# Substitutions in a nanobody against an archaeal RelE/ParE family toxin

The target is a type II toxin-antitoxin system RelE/ParE family toxin from Archaea.

Target sequence, possibly a single domain: MAKIREILGDNISFEGHFNTVFDSLKENRQQQIINWVRNCKEGKTMAISSDRIKDLLGFILRFRDTNFRIILTKKKNEYFIALFLDKHKYYENERRKLGI

Starting nanobody, numbered sequentially along the chain: EVQLVESGGRLVRTGGSLRLSCAASGYTFSRYAMGWFRQAPGKEREVVAAIDWNGVFTWYADSVKGRFTISRDNAKNTVYLQMNSLKPEDTAVYYCARIKGPNEFTAVEEYYDYWGQGTQVTVSS

The predicted pose of the binder on its target:
């Protein structure tokens, strides 16, 4: 939590359930997510430039051994992060709306 | 066939400026991110800058931030690298490259699948 703010700055918004789910994860999984966020900021992951929202980049993380997905978006200098646990339909709807 | 042709590389003095161009053909240029890369003799090729399909997002290596500017003109199918405050360590062959998939954007070299022949930039003291 605090580590993600440390990486992305104060312009990060967390979807309402993100913190609760993140805090419930094992420490190694938390660290994997933190490392991924750092890599996204540093341009070391694949991003998709939205075809529906100008000025929006989307980053997606999934694990083969879990049912959750993470969407991180950047629009200008603002970040938003959301986690979808066992919510495949909501995840696909959010991707469609974001154009990523 | 996809073709990328760099131009503008030459000998310049330390502190000088130079603009590189990369003319693209054979594909829908405006759908793909582009990158500038460089390779000095005996060194591994490294990413210098990248720009997304519509020019909104850019990425720069720390070694060139504030000195180099990547830009694109989708009407002319051309990507540019403006290089200011040049240093001897900027001496390299510069390559432009196109990302594998449309709408993708990254600074990771392995995701670029078409490359130009390169243009030599030499910065003298």
């Amino acid at each position: 939590m605090a580590k993600i703010r440390e990486i992305l700055g104060d312009n990060i918004s967390f979807e309402g359930h993100f913190n609760t789910v993140f805090d419930s994860l094992k420490e190694n999984r938390q660290q994997q997510i933190i490392n991924w966020v750092r890599n996204c900021k540093e341009g070391k992951t694949m991003a998709i430039s939205s075809d529906r929202i100008k000025d929006l980049l989307g980053f997606i993380l999934r694990f083969r051994d879990t049912n959750f997905r993470i969407i991180l978006t950047k629009k200008k200098n603002e970040y938003f992060i959301a986690l979808f646990l066992d919510k495949h339909k909501y995840y696909e709807n959010e991707r469609r709306k974001l154009g990523i | 066939e996809v073709q990328l042709v760099e131009s503008g590389g030459r000998l310049v003095r330390t502190g000088g400026s130079l603009r590189l161009s990369c003319a693209a053909s054979g594909y829908t240029f405006s759908r793909y991110a582009m990158g500038w890369f460089r390779q000095a003799p005996g060194k591994e090729r490294e990413v210098v800058a990248a720009i997304d399909w519509n020019g909104v997002f850019t990425w720069y290596a720390d070694s060139v931030k504030g000195r180099f500017t990547i830009s694109r003109d989708n009407a002319k199918n051309t990507v540019y690298l403006q290089m200011n405050s040049l240093k001897p360590e900027d001496t390299a062959v510069y390559y432009c490259a196109r990302i594998k998939g449309p709408n993708e954007f990254t600074a990771v070299e392995e995701y670029y699948d078409y490359w130009g022949q390169g243009t030599q930039v030499t910065v003298s003291s």

All structures and changes in binding described here come from computation, and none has been measured.

## Leucine in place of Ile99

Q: What is the verdict on leucine in place of Ile99, in the binder's CDR3 loop?

A: Neutral, by prediction, so the starting design remains the baseline, the best design so far. Ile99 only grazes the target's Met46, and leucine makes no lasting target contact. The binder's Glu104 gains contact with the target's Ile48, without evident benefit.

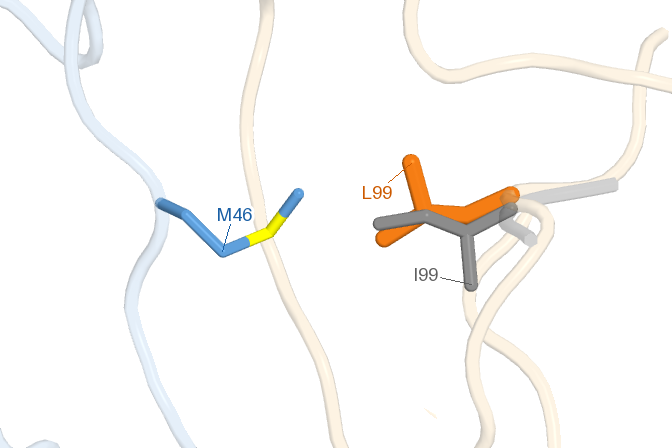
Leucine in place of Ile99 near Met46, with the old side chain gray, the new one orange and target residues blue. Here and below, any dashes link polar atoms that lie close in one sampled model; the text follows the consensus of the predictions, so the two can differ.

## Aspartate in place of Tyr111

Q: Does binding get worse or better with aspartate in place of Tyr111 in CDR3?

A: Much worse, most likely. Tyr111 rests against the target's Met46, and the mutant has no reliably predicted bound position. Aromatic rings pair well with methionine's sulfur-containing side chain, whereas a short, charged aspartate is probably a poor partner.

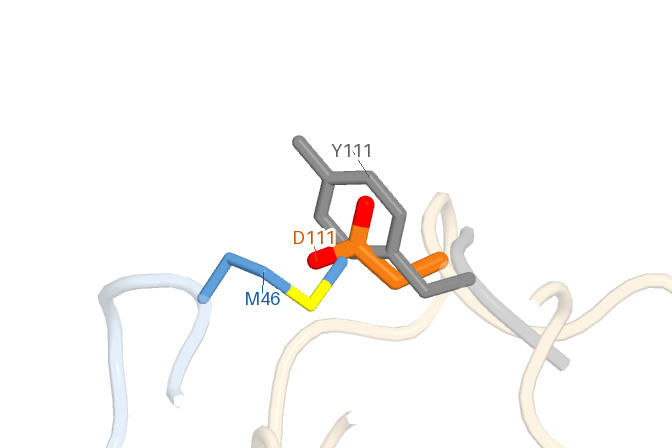
Aspartate in place of Tyr111, with the target's Met46.

## Methionine in place of Phe105

Q: Would you keep or drop methionine in place of Phe105 in CDR3?

A: Drop it; predicted binding suffers. Phe105 forms a backbone-to-backbone hydrogen bond with the target's Ala47 and packs against the target's Leu57. Methionine keeps the bond but loses the packing, which suggests that a flexible hydrophobic chain cannot stand in for the broad ring.

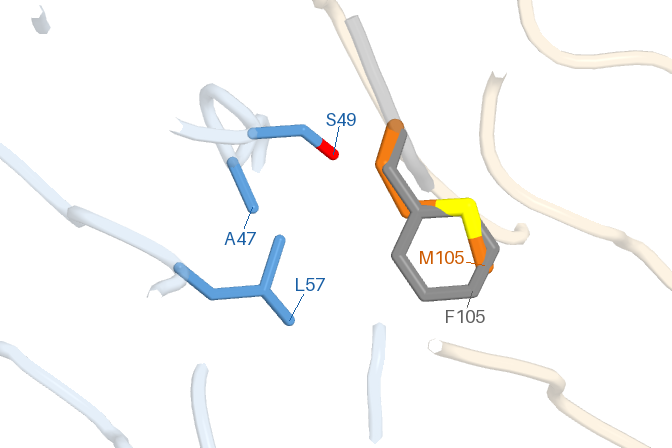
Methionine in place of Phe105, with the target's Ala47, Ser49 and Leu57.

## Isoleucine in place of Tyr111

Q: Does isoleucine in place of the binder's Tyr111 improve binding, or is it a liability?

A: It is predicted to be a serious liability. The baseline has tyrosine against the target's Met46, while the mutant yields no trustworthy complex. Isoleucine is nonpolar, so hydrophobicity alone seems insufficient here; the ring's reach or flat shape may matter.

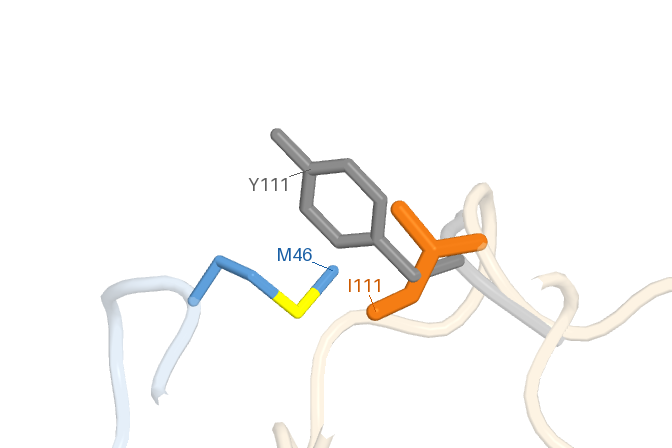
Isoleucine in place of Tyr111, overlaid on the baseline pose beside the target's Met46.

## Tyrosine in place of Trp53, threonine in place of Trp59, glycine in place of Phe105

Q: What is the verdict on tyrosine in place of Trp53 and threonine in place of Trp59 in CDR2, plus glycine in place of Phe105 in CDR3?

A: Strongly detrimental, as computed. In the baseline, Trp53 lies against the target's Ser49, Trp59 hydrogen-bonds to its Glu42 backbone, and Phe105 engages its Ala47 and Leu57. The mutant cannot be placed with confidence. Losing so much aromatic surface is a plausible cause, but no single substitution can be blamed.

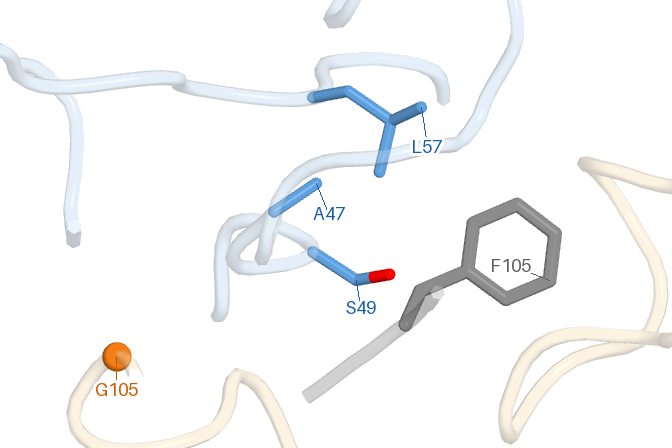
Glycine in place of Phe105, overlaid on the baseline pose with the target's Ala47, Ser49 and Leu57.

## Asparagine in place of Phe57, isoleucine in place of Glu104, arginine in place of Val108

Q: Is binding worse or better with asparagine in place of Phe57 in CDR2, plus isoleucine in place of Glu104 and arginine in place of Val108 in CDR3?

A: Far worse, the prediction says, with no dependable bound structure. Phe57 ordinarily sits against the target's Asp55, Leu56, Leu57 and Lys74, Glu104 against its Met46, and Val108 against its Lys44. Removing the ring or bringing arginine near a lysine could each hurt, but this mutant does not separate the effects.

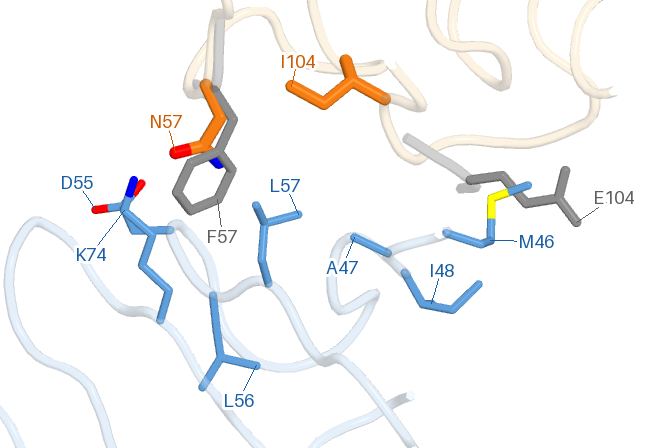
Asparagine in place of Phe57 and isoleucine in place of Glu104, overlaid on the baseline pose with target residues including Met46, Leu57 and Lys74.

## Threonine in place of Tyr111

Q: Would you keep threonine in place of the binder's Tyr111, or drop it?

A: Drop it; modelled binding suffers badly, and no convincing complex emerges. Threonine retains a hydroxyl group, but it is probably too small to cover the target's Met46 as the tyrosine ring does.

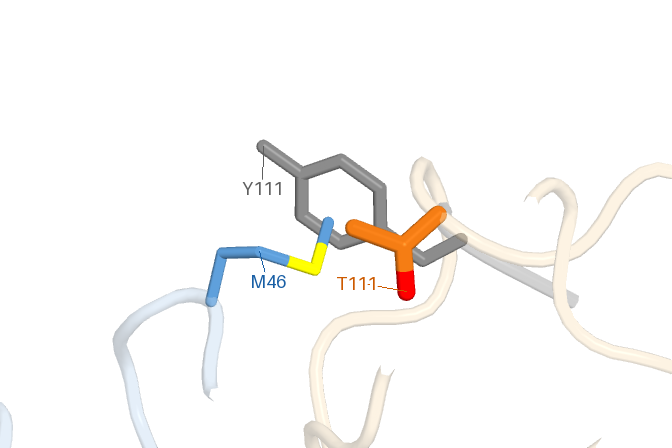
Threonine in place of Tyr111, with the target's Met46.

## Tryptophan in place of Ile99

Q: Is tryptophan in place of the binder's Ile99 an improvement or a liability?

A: A major liability, by prediction, leaving the binding geometry uncertain. Ile99's faint contact with the target's Met46 does not explain so large an effect. Since leucine is tolerated, the bulkier tryptophan may crowd its neighbours and distort CDR3.

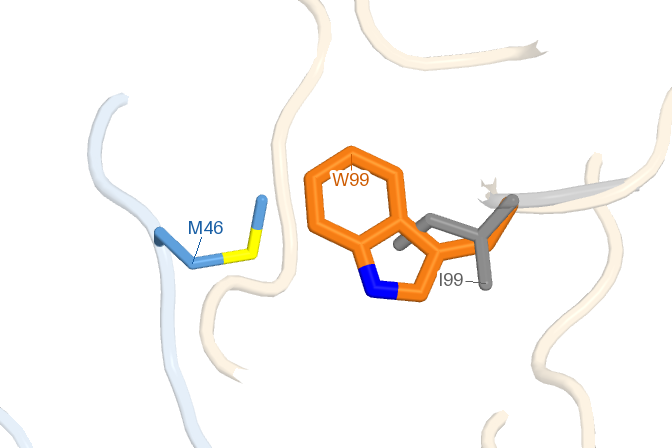
Tryptophan in place of Ile99, overlaid on the baseline pose near the target's Met46.

## Aspartate in place of Phe105

Q: What is the verdict on aspartate in place of the binder's Phe105?

A: Highly detrimental to predicted binding. Phenylalanine and methionine both support the backbone bond to the target's Ala47, but aspartate gives no credible pose. A charged group is costly to remove from water, and the target's nonpolar Leu57 presumably offers nothing in return.

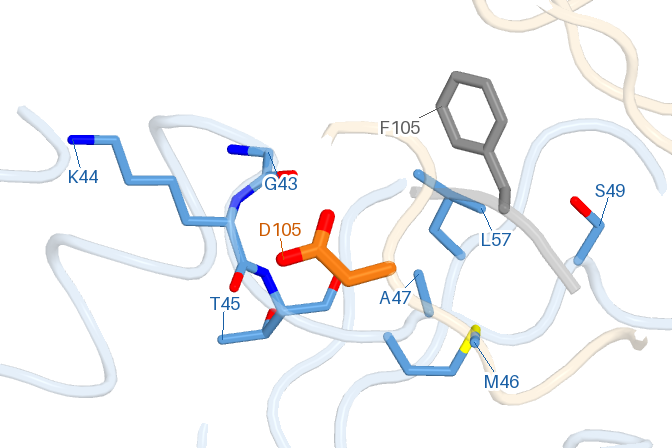
Aspartate in place of Phe105, overlaid on the baseline pose with target residues including Ala47, Ser49 and Leu57.

## Tryptophan in place of Phe57

Q: Can you tell whether binding gets worse or better with tryptophan in place of the binder's Phe57?

A: Most likely neither, by prediction, so the baseline keeps phenylalanine. On the target, tryptophan still meets Asp55, Leu57 and Lys74, gives up Leu56, and reaches Lys75 and Lys76. The binder's Trp53 also gains a hydrogen bond to the target's Ser49. Either ring appears to suit this patch of leucine and long lysine side chains.

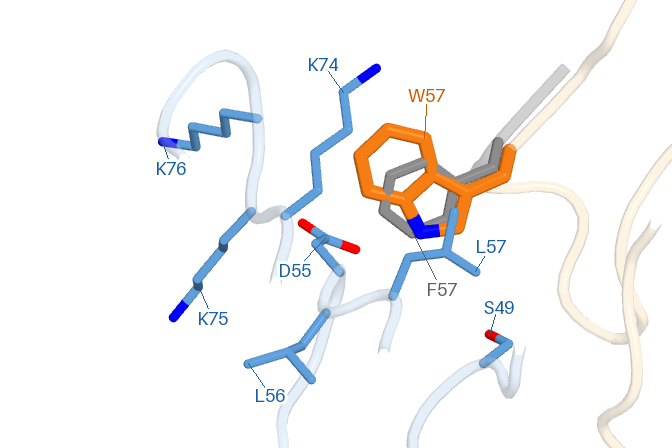
Tryptophan in place of Phe57, with the target's Ser49, Asp55 to Leu57 and Lys74 to Lys76.

## Valine in place of Phe57

Q: Should valine in place of the binder's Phe57 be kept or dropped?

A: Dropped; binding is expected to suffer greatly, and the mutant finds no well-defined place on the target. Valine is hydrophobic, but it probably cannot span the target's Asp55, Leu57 and Lys74 as both aromatic residues do.

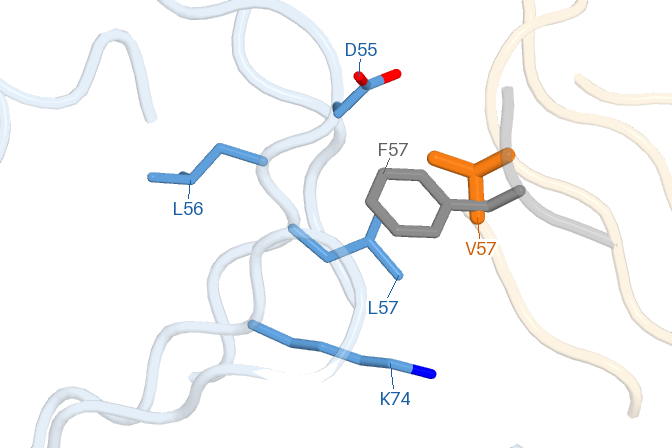
Valine in place of Phe57, with the target's Asp55, Leu56, Leu57 and Lys74.

## Glutamate in place of Phe105

Q: Does glutamate in place of the binder's Phe105 improve binding, or is it a liability?

A: It is a severe liability in the modelling, with no reliable complex to inspect. Glutamate reaches farther than aspartate, yet fails similarly. Methionine, of comparable length, does less harm, which points to charge being unwelcome where phenylalanine meets the target's Leu57.

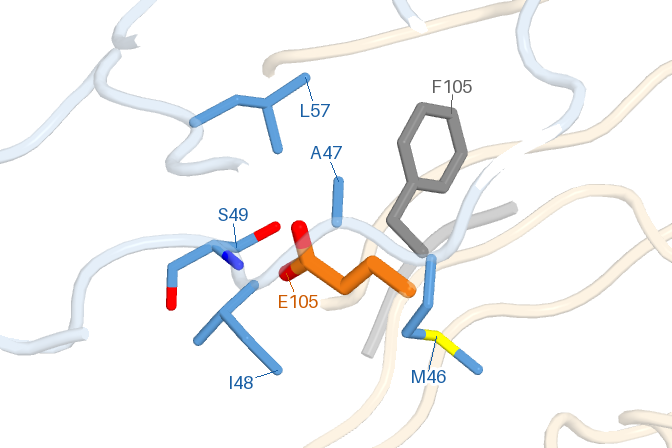
Glutamate in place of Phe105, overlaid on the baseline pose with the target's Met46 to Ser49 and Leu57.

## Threonine in place of Asp52

Q: What is the verdict on threonine in place of Asp52 in CDR2?

A: Beneficial, by prediction, and this mutant becomes the baseline. Both residues merely brush the target's Ser49, so the contacts do not explain the gain. Removing a charge near the interface may help, as may a change in how the loop is supported.

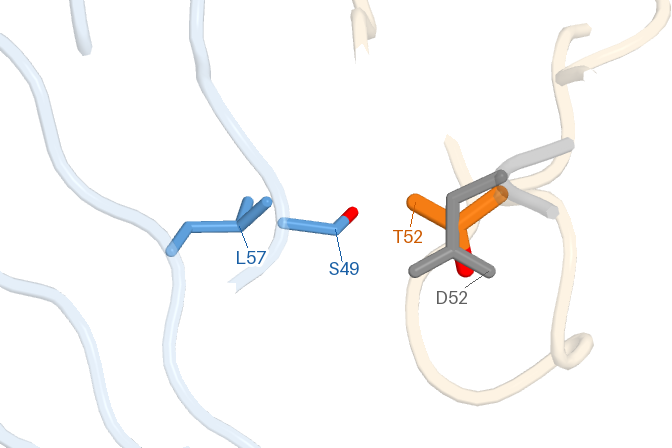
Threonine in place of Asp52, with the target's Ser49 and Leu57.

## Arginine in place of Trp53, histidine in place of Glu104, asparagine in place of Ala107

Q: Does binding get worse or better with arginine in place of Trp53 in CDR2, plus histidine in place of Glu104 and asparagine in place of Ala107 in CDR3?

A: Better, according to the prediction, and all three join Thr52 in the baseline. Where Trp53 only skims the target's Ser49 and Ser50, arginine hydrogen-bonds to the Ser50 backbone. His104 keeps glutamate's contact with the target's Met46 and adds its Ile48. Asn107 preserves alanine's packing and backbone bond with the target's Gly43, and adds a hydrogen bond to its Glu42 backbone. Each could contribute, so the credit belongs to the set.

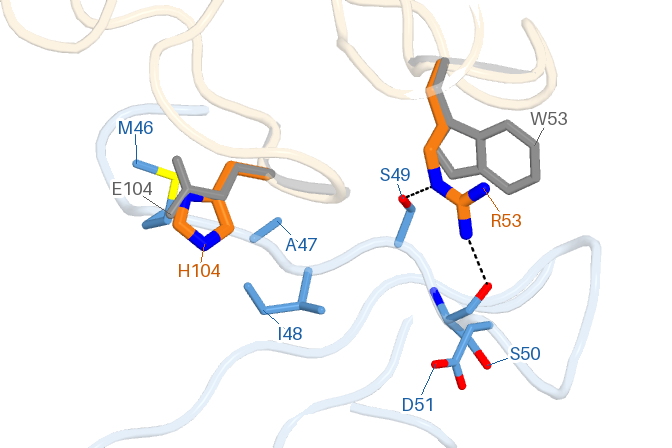
Histidine in place of Glu104 and arginine in place of Trp53, with the target's Met46 to Asp51.

## Aspartate in place of Asn103, phenylalanine in place of Thr106, aspartate in place of Asn107

Q: Would you keep or drop a CDR3 mutant with aspartate in place of Asn103, phenylalanine in place of Thr106 and aspartate in place of Asn107?

A: Drop it; computed binding falls sharply, and the pose becomes uncertain. The original residues all hydrogen-bond to the target's backbone: Asn103 at Ser49, Thr106 at Gly43 and Thr45, and Asn107 at Glu42 and Gly43. Thr106 also leans on the target's Met46. Phenylalanine lacks threonine's hydroxyl and aspartate lacks asparagine's donor group, so the network may unravel, though the individual effects are unknown.

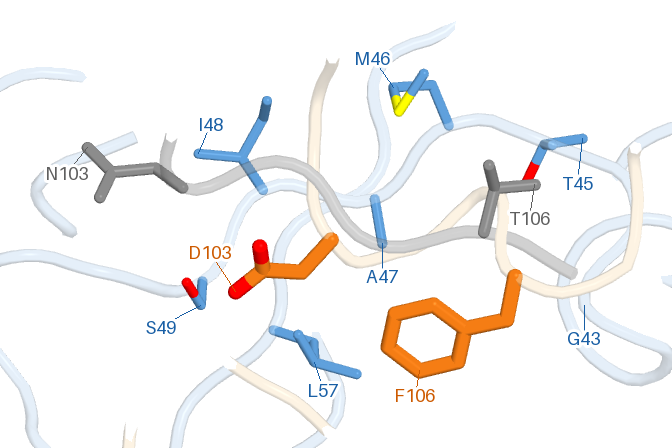
Phenylalanine in place of Thr106 and aspartate in place of Asn103, overlaid on the baseline pose with target residues including Gly43, Thr45, Met46 and Ser49.

## Valine in place of Tyr111

Q: Is valine in place of the binder's Tyr111 an improvement or a liability?

A: A predicted liability. Valine still touches the target's Met46, but presumably covers it less well than the ring. The loss is milder than with the other replacements here, although the baseline has changed, so valine itself need not be the reason.

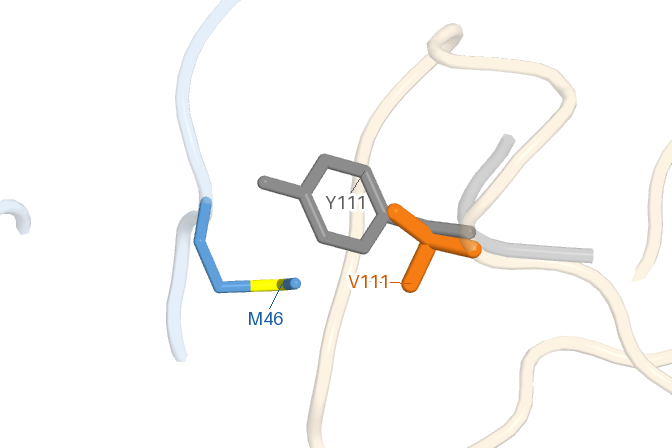
Valine in place of Tyr111, with the target's Met46.

## Asparagine in place of Arg53

Q: What is the verdict on asparagine in place of Arg53 in CDR2?

A: Beneficial, as modelled, and it enters the baseline. Arginine's hydrogen bond to the target's Ser50 backbone gives way to one between asparagine and the target's Ser49. A compact amide may fit beside this serine while sacrificing less freedom of movement than a long arginine.

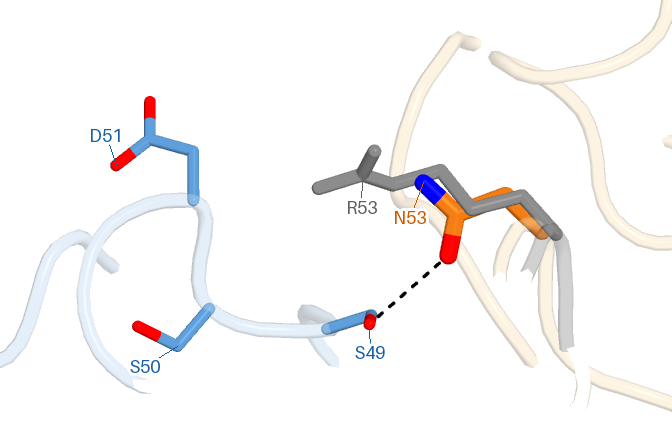
Asparagine in place of Arg53, with the target's Ser49, Ser50 and Asp51.

## What this target wants from a binder

The best design overall is: EVQLVESGGRLVRTGGSLRLSCAASGYTFSRYAMGWFRQAPGKEREVVAAITNNGVFTWYADSVKGRFTISRDNAKNTVYLQMNSLKPEDTAVYYCARIKGPNHFTNVEEYYDYWGQGTQVTVSS

It carries threonine in place of Asp52, asparagine in place of Trp53, histidine in place of Glu104 and asparagine in place of Ala107. Its predicted binding is far better than the starting design's, and its interface is modelled with confidence.

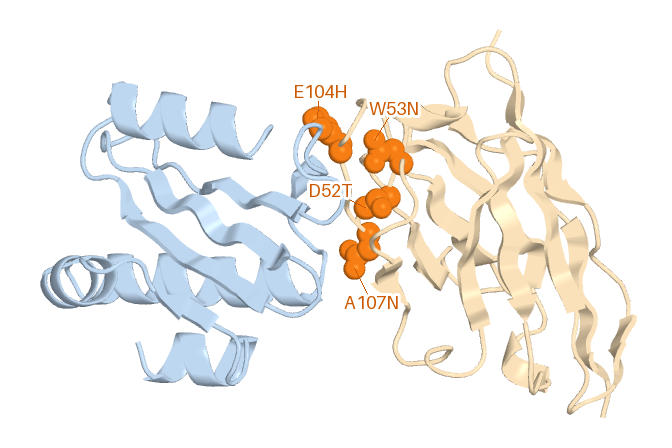
The whole final complex, with the target pale blue, the binder pale orange and side chains that differ from the start as orange spheres.

The predictions favor a CDR3 that follows the target's backbone from Glu42 to Ser49, hydrogen-bonding through the binder's Asn103, Phe105, Thr106 and Asn107. The binder's His104, Thr106 and Tyr111 gather around the target's Met46, while Val108 meets the target's Lys44. His104 and Asn107 are supported only as part of a combined change.

They also favor aromatic side chains at three binder positions: phenylalanine or tryptophan at 57 and phenylalanine at 105, both against the target's Leu57, and tyrosine at 111. In CDR2, compact, uncharged polar residues do best among those tried at 52 and 53. Nearby, the binder's Asn54 and Trp59 bond to the target's backbone at Lys54 and Glu42 respectively, and the binder's Val56 rests on the target's Asp55.

The predictions argue against negative charge at binder positions 105 and 111, replacing any of those three rings with an aliphatic side chain, putting tryptophan's bulk at 99, and altering several of CDR3's hydrogen-bonding residues at once.